# Mutations of a minibinder against a Bacillales DinB family protein

The surface covered by the binder was a largely helical region of a DinB family protein from Bacillales, with basic, histidine and aromatic side chains. The binder was a helical miniprotein of 92 residues. All structures and changes in binding reported here were computed, and none was measured.

Target sequence: MAKTAIEMVEEFNTYITFVVELKSIKEEHWNIPIAEGKWTLKDILSHLMLWDKYFYDEAIEPIKNGSPLTSRHLNFNEFNENARAYATTQTVVSLNDQFIEYRTKIINATSGLEEEEYIKEYKDGDKKKFTIRSYLRAFISHDKHHKKQILKYLKTIN

Starting binder: QSAAARAARRLIIMAYNQLPGEDQEEFVEDVEAAREFGVSIEEQVNLAEDFEDEPEEDFEELFLMMGDSEEQARLYRRTVRVLRRERRRLRR

In each round, the binder's mutations were made in the best design so far, termed the reference, and the variant was compared with it.

## Binder helix 3

In round 1, Asp50Leu was predicted to be detrimental to binding. Neither the starting design nor the variant could be placed reliably on the target, so no contact explained the cost of exchanging this carboxylate for a hydrophobic group.

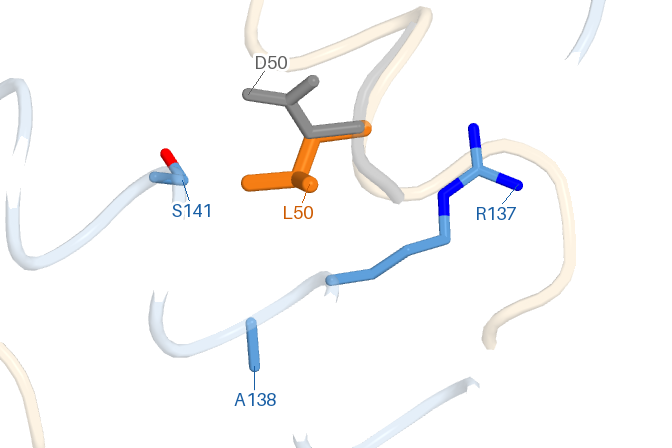
Asp50Leu near target Arg137, Ala138 and Ser141, with the old binder superposed on the new pose (old side chain gray, new orange, target residues blue). Here and below, any dashes link polar atoms that lie close in one sampled model; the text counts only contacts that most of the models share.

In round 2, Leu47Ile + Phe51Met was set against the reference, and the predicted advantage lay with the reference. Both mutations changed shape while remaining hydrophobic. The binding mode stayed uncertain, and neither could be blamed individually.

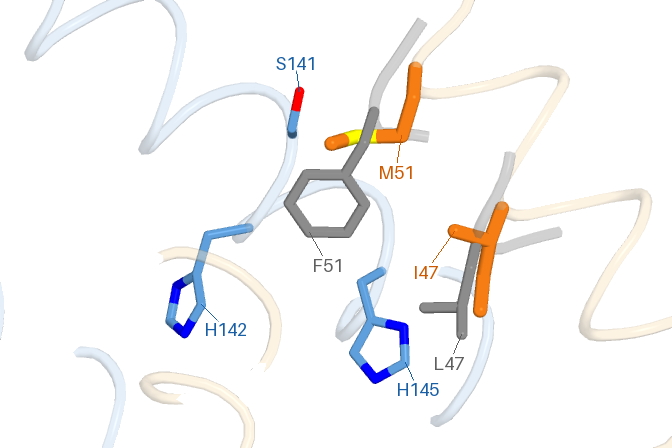
Leu47Ile + Phe51Met with target Ser141, His142 and His145.

Under Asp50Asn, in round 3, modelled binding was worse. No dependable pose emerged, but asparagine is close to aspartate in size, which suggested that the negative charge mattered.

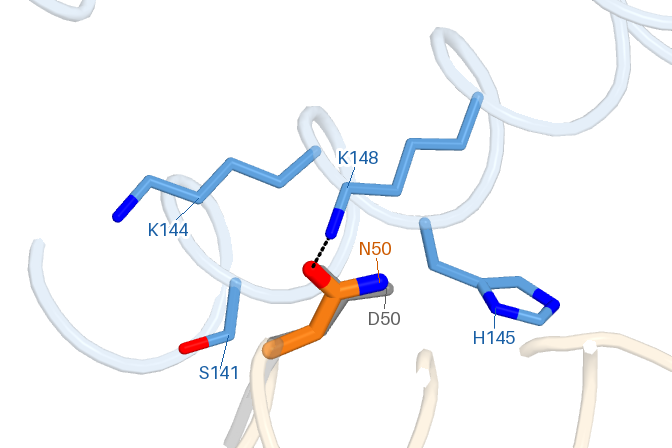
Asp50Asn with target Ser141, Lys144, His145 and Lys148.

## The end of binder helix 4 and the following loop

In round 4, the computed affinity of Met65Glu + Gly67Glu came out behind that of the reference. Acids replaced a hydrophobic residue in helix 4 and a flexible one in the loop. Without a reliable pose, the loss could not be traced to any contact.

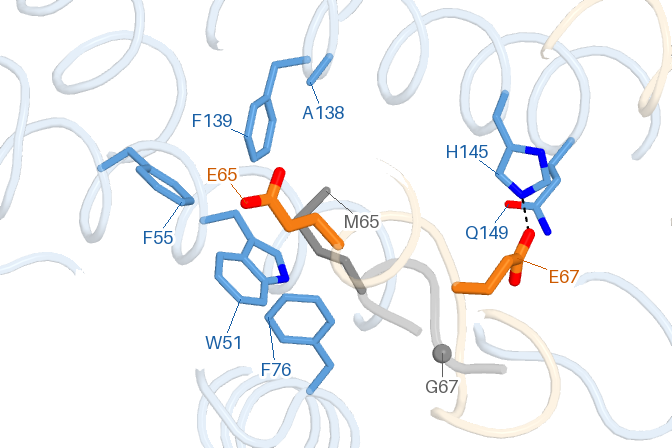
Met65Glu + Gly67Glu with target residues including Trp51, Phe55, Phe76, Phe139 and His145.

In round 5, Asp68Phe made the predicted interaction far stronger. The binder now adopted a well-defined pose, in which its loop residue Phe68 rested against target His145. An aromatic ring probably offered the imidazole a better packing surface than a small carboxylate did. This variant became the reference.

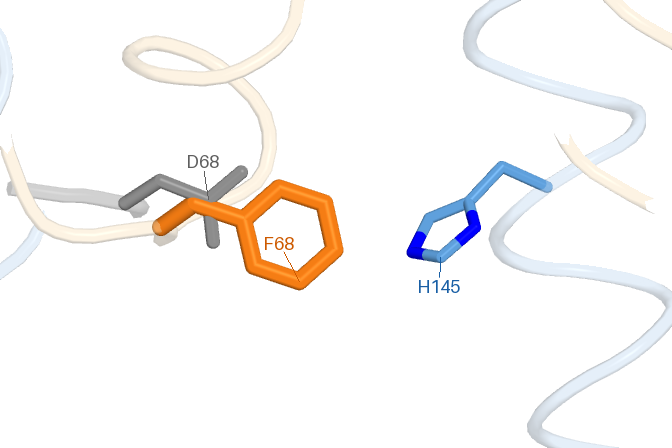
Asp68Phe with target His145.

## Binder helices 3 and 4 and their adjoining loops

Applied in round 6, Glu43Tyr + Glu61Tyr was predicted to be highly detrimental to binding. In helix 3, Glu43 had only grazed target Lys152, whereas Tyr43 lay against target His145. In helix 4, residue 61 left target Phe76 for target Lys129 and Ser134, hydrogen bonding to the lysine's backbone.

The pose shifted: binder Asp50 gained a salt bridge to target Lys144, but binder Leu47 and Glu49 parted from target His145 and Lys148, respectively. The new contacts apparently did not compensate for those displaced.

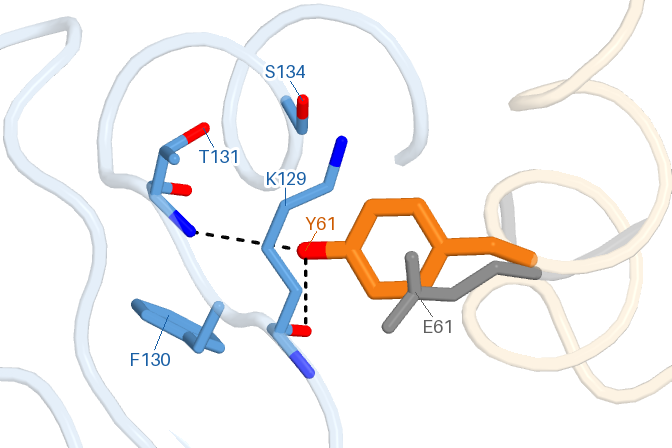
Glu61Tyr with target Lys129, Phe130, Thr131 and Ser134, the old binder superposed on the new pose.

Round 7 compared Asp50Leu + Glu54Met with the reference, which held a large predicted advantage. Binder Asp50 had lain against target Lys144 and Lys148, forming a salt bridge with the latter and a backbone hydrogen bond to target Ser141. Binder Glu54, in the loop, had paired with target Arg137 and hydrogen bonded to target Ser141 and the Ala138 backbone. With both acids replaced, the binder had no well-defined placement, plausibly because it no longer complemented this basic surface.

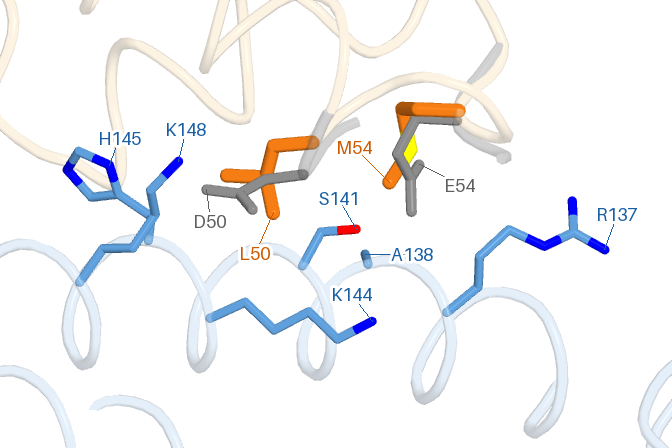
Asp50Leu + Glu54Met with target Arg137, Ala138, Ser141, Lys144, His145 and Lys148.

With Asp50Ala + Phe68Asp, in round 8, expected binding was far worse. The mutations removed both the carboxylate paired with target Lys148 and the ring on target His145, and the pose became uncertain. Reversing round 5 may have been sufficient, so the share due to alanine was unknown.

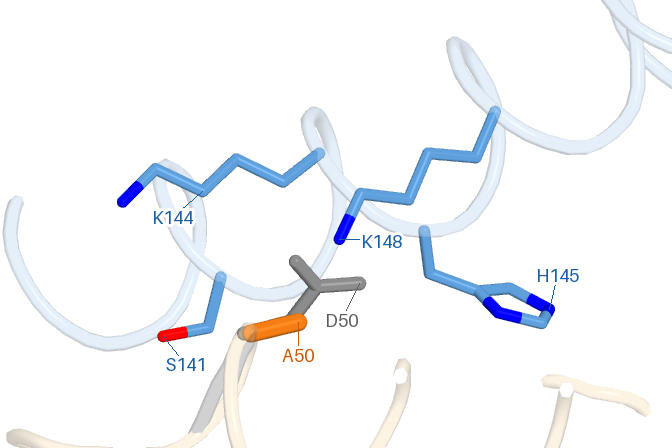
Asp50Ala with target Ser141, Lys144, His145 and Lys148, the variant superposed on the earlier design's pose.

In round 9, the modelled affinity of Asp50Pro + Glu54Asp fell far behind that of the reference. Binder Pro50 met target Arg137 instead of the lysines, and the shorter Asp54 kept only its salt bridge to that arginine. Binder Phe51 reached target Ala138, but binder Asn46 and Glu49 lost target Lys148, and binder Leu47 lost target His145. Proline, uncharged and lacking an amide hydrogen, may have disturbed helix 3, although its effect was not isolated.

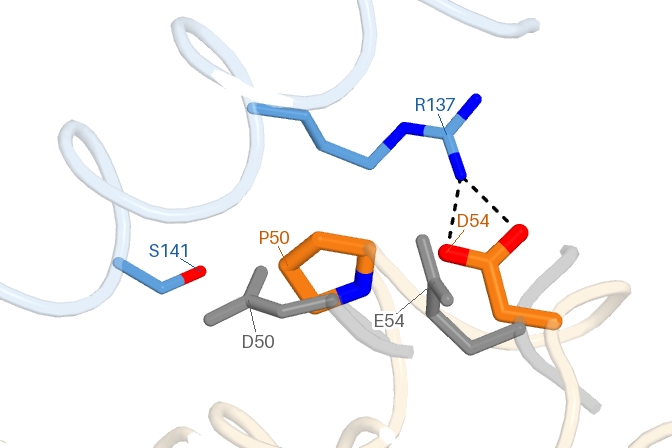
Asp50Pro + Glu54Asp with target Arg137 and Ser141, the old binder superposed on the new pose.

Relative to the reference, Glu54Val + Asp58Glu made the computed interaction far stronger in round 10. Binder Val54 only brushed target Arg137, Ala138 and Ser141, giving up the glutamate's polar bonds. In helix 4, Glu58 retained the aspartate's salt bridge to target Arg137, while binder Leu47 lost contact with target His145. These contacts did not explain the gain, and neither mutation could be credited alone. Both were carried forward.

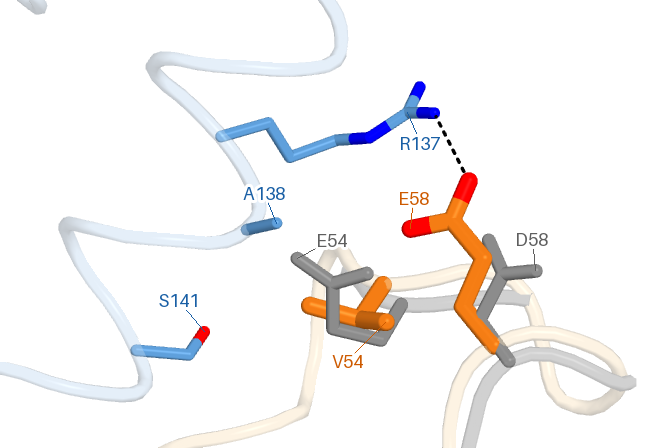
Glu54Val + Asp58Glu with target Arg137, Ala138 and Ser141.

## Around target Ser141, His142 and His145

In round 11, Phe51Val + Tyr76Leu was predicted to benefit binding. Binder Phe51 had packed against target Ser141, which the smaller valine scarcely reached. Binder residue 76, in helix 5, made no persistent target contact before or after. Binder Leu47 regained target His145 and binder Leu62 gained target His142, although binder Glu43 lost a salt bridge to target Lys152. Reduced bulk may have let the helices settle against the histidines. Both mutations entered the reference.

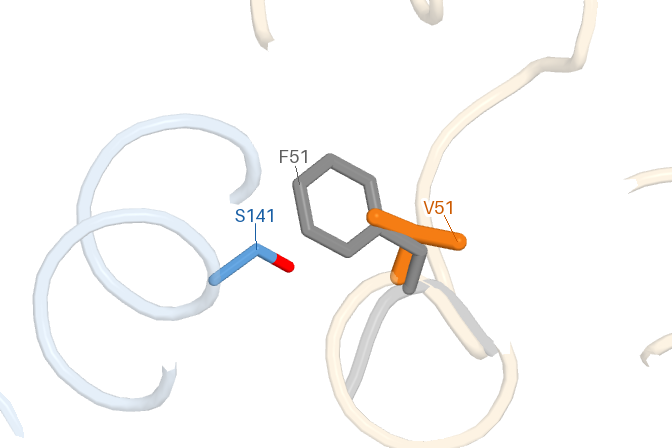
Phe51Val with target Ser141.

Round 12 set Leu62Phe + Met66Arg against the reference, and the prediction strongly favored the reference. In helix 4, Leu62 had covered target Ala138 and His142, whereas Phe62 merely skimmed target Ser141. Binder Arg66 preserved the methionine's packing with target His142 and His145 and added a hydrogen bond to target Ser141. Polar contacts appeared elsewhere, but binder Asn46, Leu47 and Glu49 lost their partners, suggesting that the larger side chains together unseated part of helix 3.

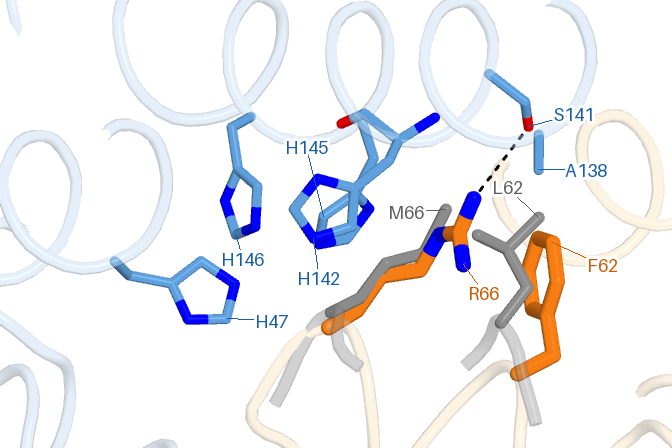
Leu62Phe + Met66Arg with target His47, Ala138, Ser141, His142, His145 and His146.

Under Leu47Gln, in round 13, predicted binding was far worse. Binder Leu47 had rested on target His145, and the glutamine variant could not be positioned with confidence. A polar amide was probably a poor substitute for the nonpolar leucine. Because round 10 had tolerated losing this contact, the leucine may also have supported the binder's own fold.

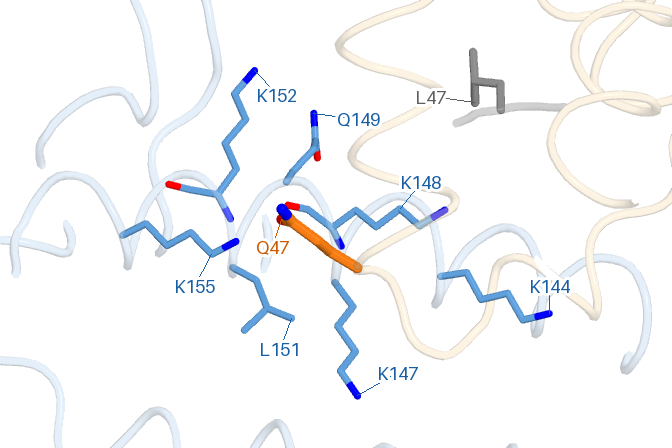
Leu47Gln with target residues including Lys144, Lys148, Gln149 and Lys152, the variant superposed on the earlier design's pose.

## The target's aromatic pocket and lysine patch

In round 14, the computed affinity of Met65Phe came out about even with that of the reference. Both side chains sat among target Trp51, Phe55, Phe76 and Phe139. The backbone hydrogen bond to target His47 persisted, while that to target Asn80 gave way to bonds with target Trp51 and His142. Binder Met66 gained a backbone hydrogen bond to target His146, but binder Glu61 lost target Phe76, and binder Leu64 lost its bond to target Asn80. The pocket appeared to accept either hydrophobic residue, and Met65 was retained.

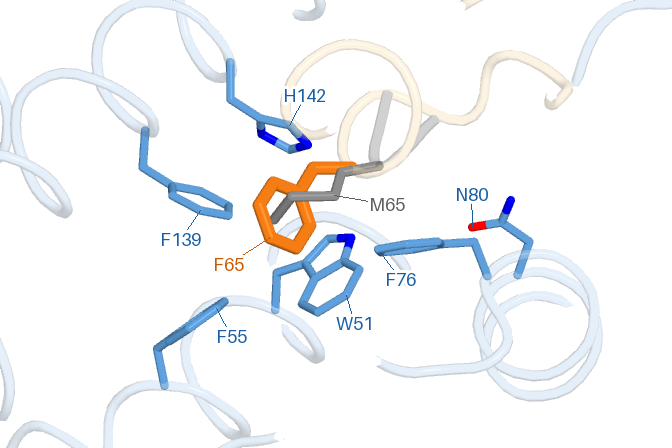
Met65Phe with target Trp51, Phe55, Phe76, Asn80, Phe139 and His142.

In round 15, Asp50Glu left the predicted interaction neither appreciably stronger nor weaker. Binder Glu50 kept the aspartate's contacts, including the salt bridge to target Lys148, and added packing and a hydrogen bond with target His145. Binder Glu43 also paired with target Lys38. The conserved charge seemed to matter more than these additions, and Asp50 was retained.

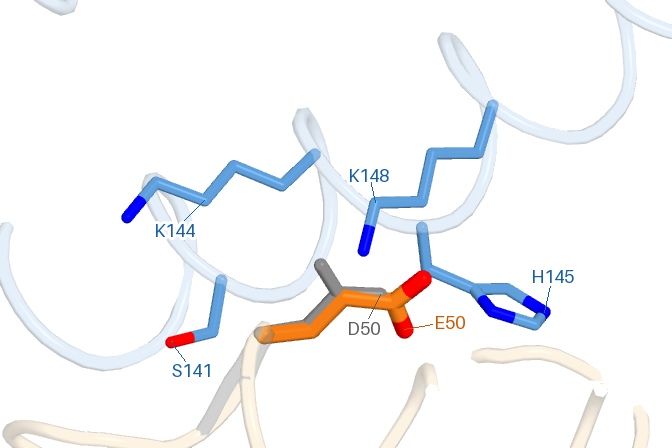
Asp50Glu with target Ser141, Lys144, His145 and Lys148.

## The whole interface

The best design was the round 11 variant, which carried Phe51Val + Glu54Val + Asp58Glu + Asp68Phe + Tyr76Leu. Its interface was modelled with confidence, and it was predicted to bind far better than the starting design.

Final binder: QSAAARAARRLIIMAYNQLPGEDQEEFVEDVEAAREFGVSIEEQVNLAEDVEDVPEEEFEELFLMMGFSEEQARLLRRTVRVLRRERRRLRR

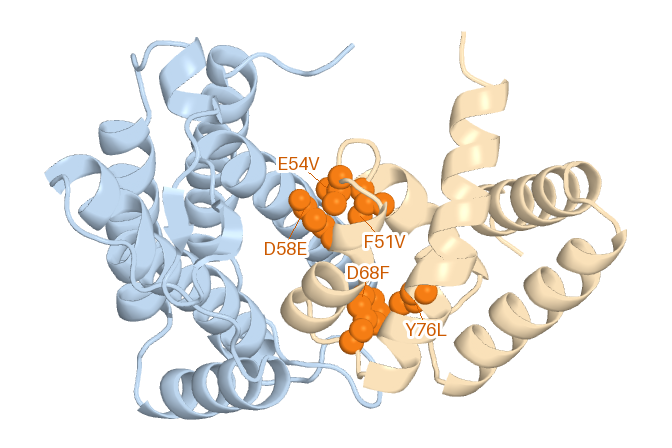
The final complex, with the target in pale blue, the binder in pale orange and the side chains that differ from the start as orange spheres.

Against the target's basic residues, the predictions favored well-placed acids: aspartate or glutamate at binder position 50, alongside Glu49, for target Lys148, and an acid at position 58 for target Arg137. Against target His142 and His145, they favored nonpolar packing from binder Leu47, Leu62, Met66 and Phe68, with single mutations supporting positions 47 and 68. The target's aromatic pocket took methionine or phenylalanine about equally from binder position 65. Valines at binder positions 51 and 54 were favored, though each was tested only with a second mutation.

The predictions disfavored removing the charge at binder position 50 and placing polar residues at 47 or 68. They also disfavored the bulkier pairs tried at 43 and 61 or at 62 and 66, which made new contacts at the expense of those between helix 3 and target His145 and Lys148.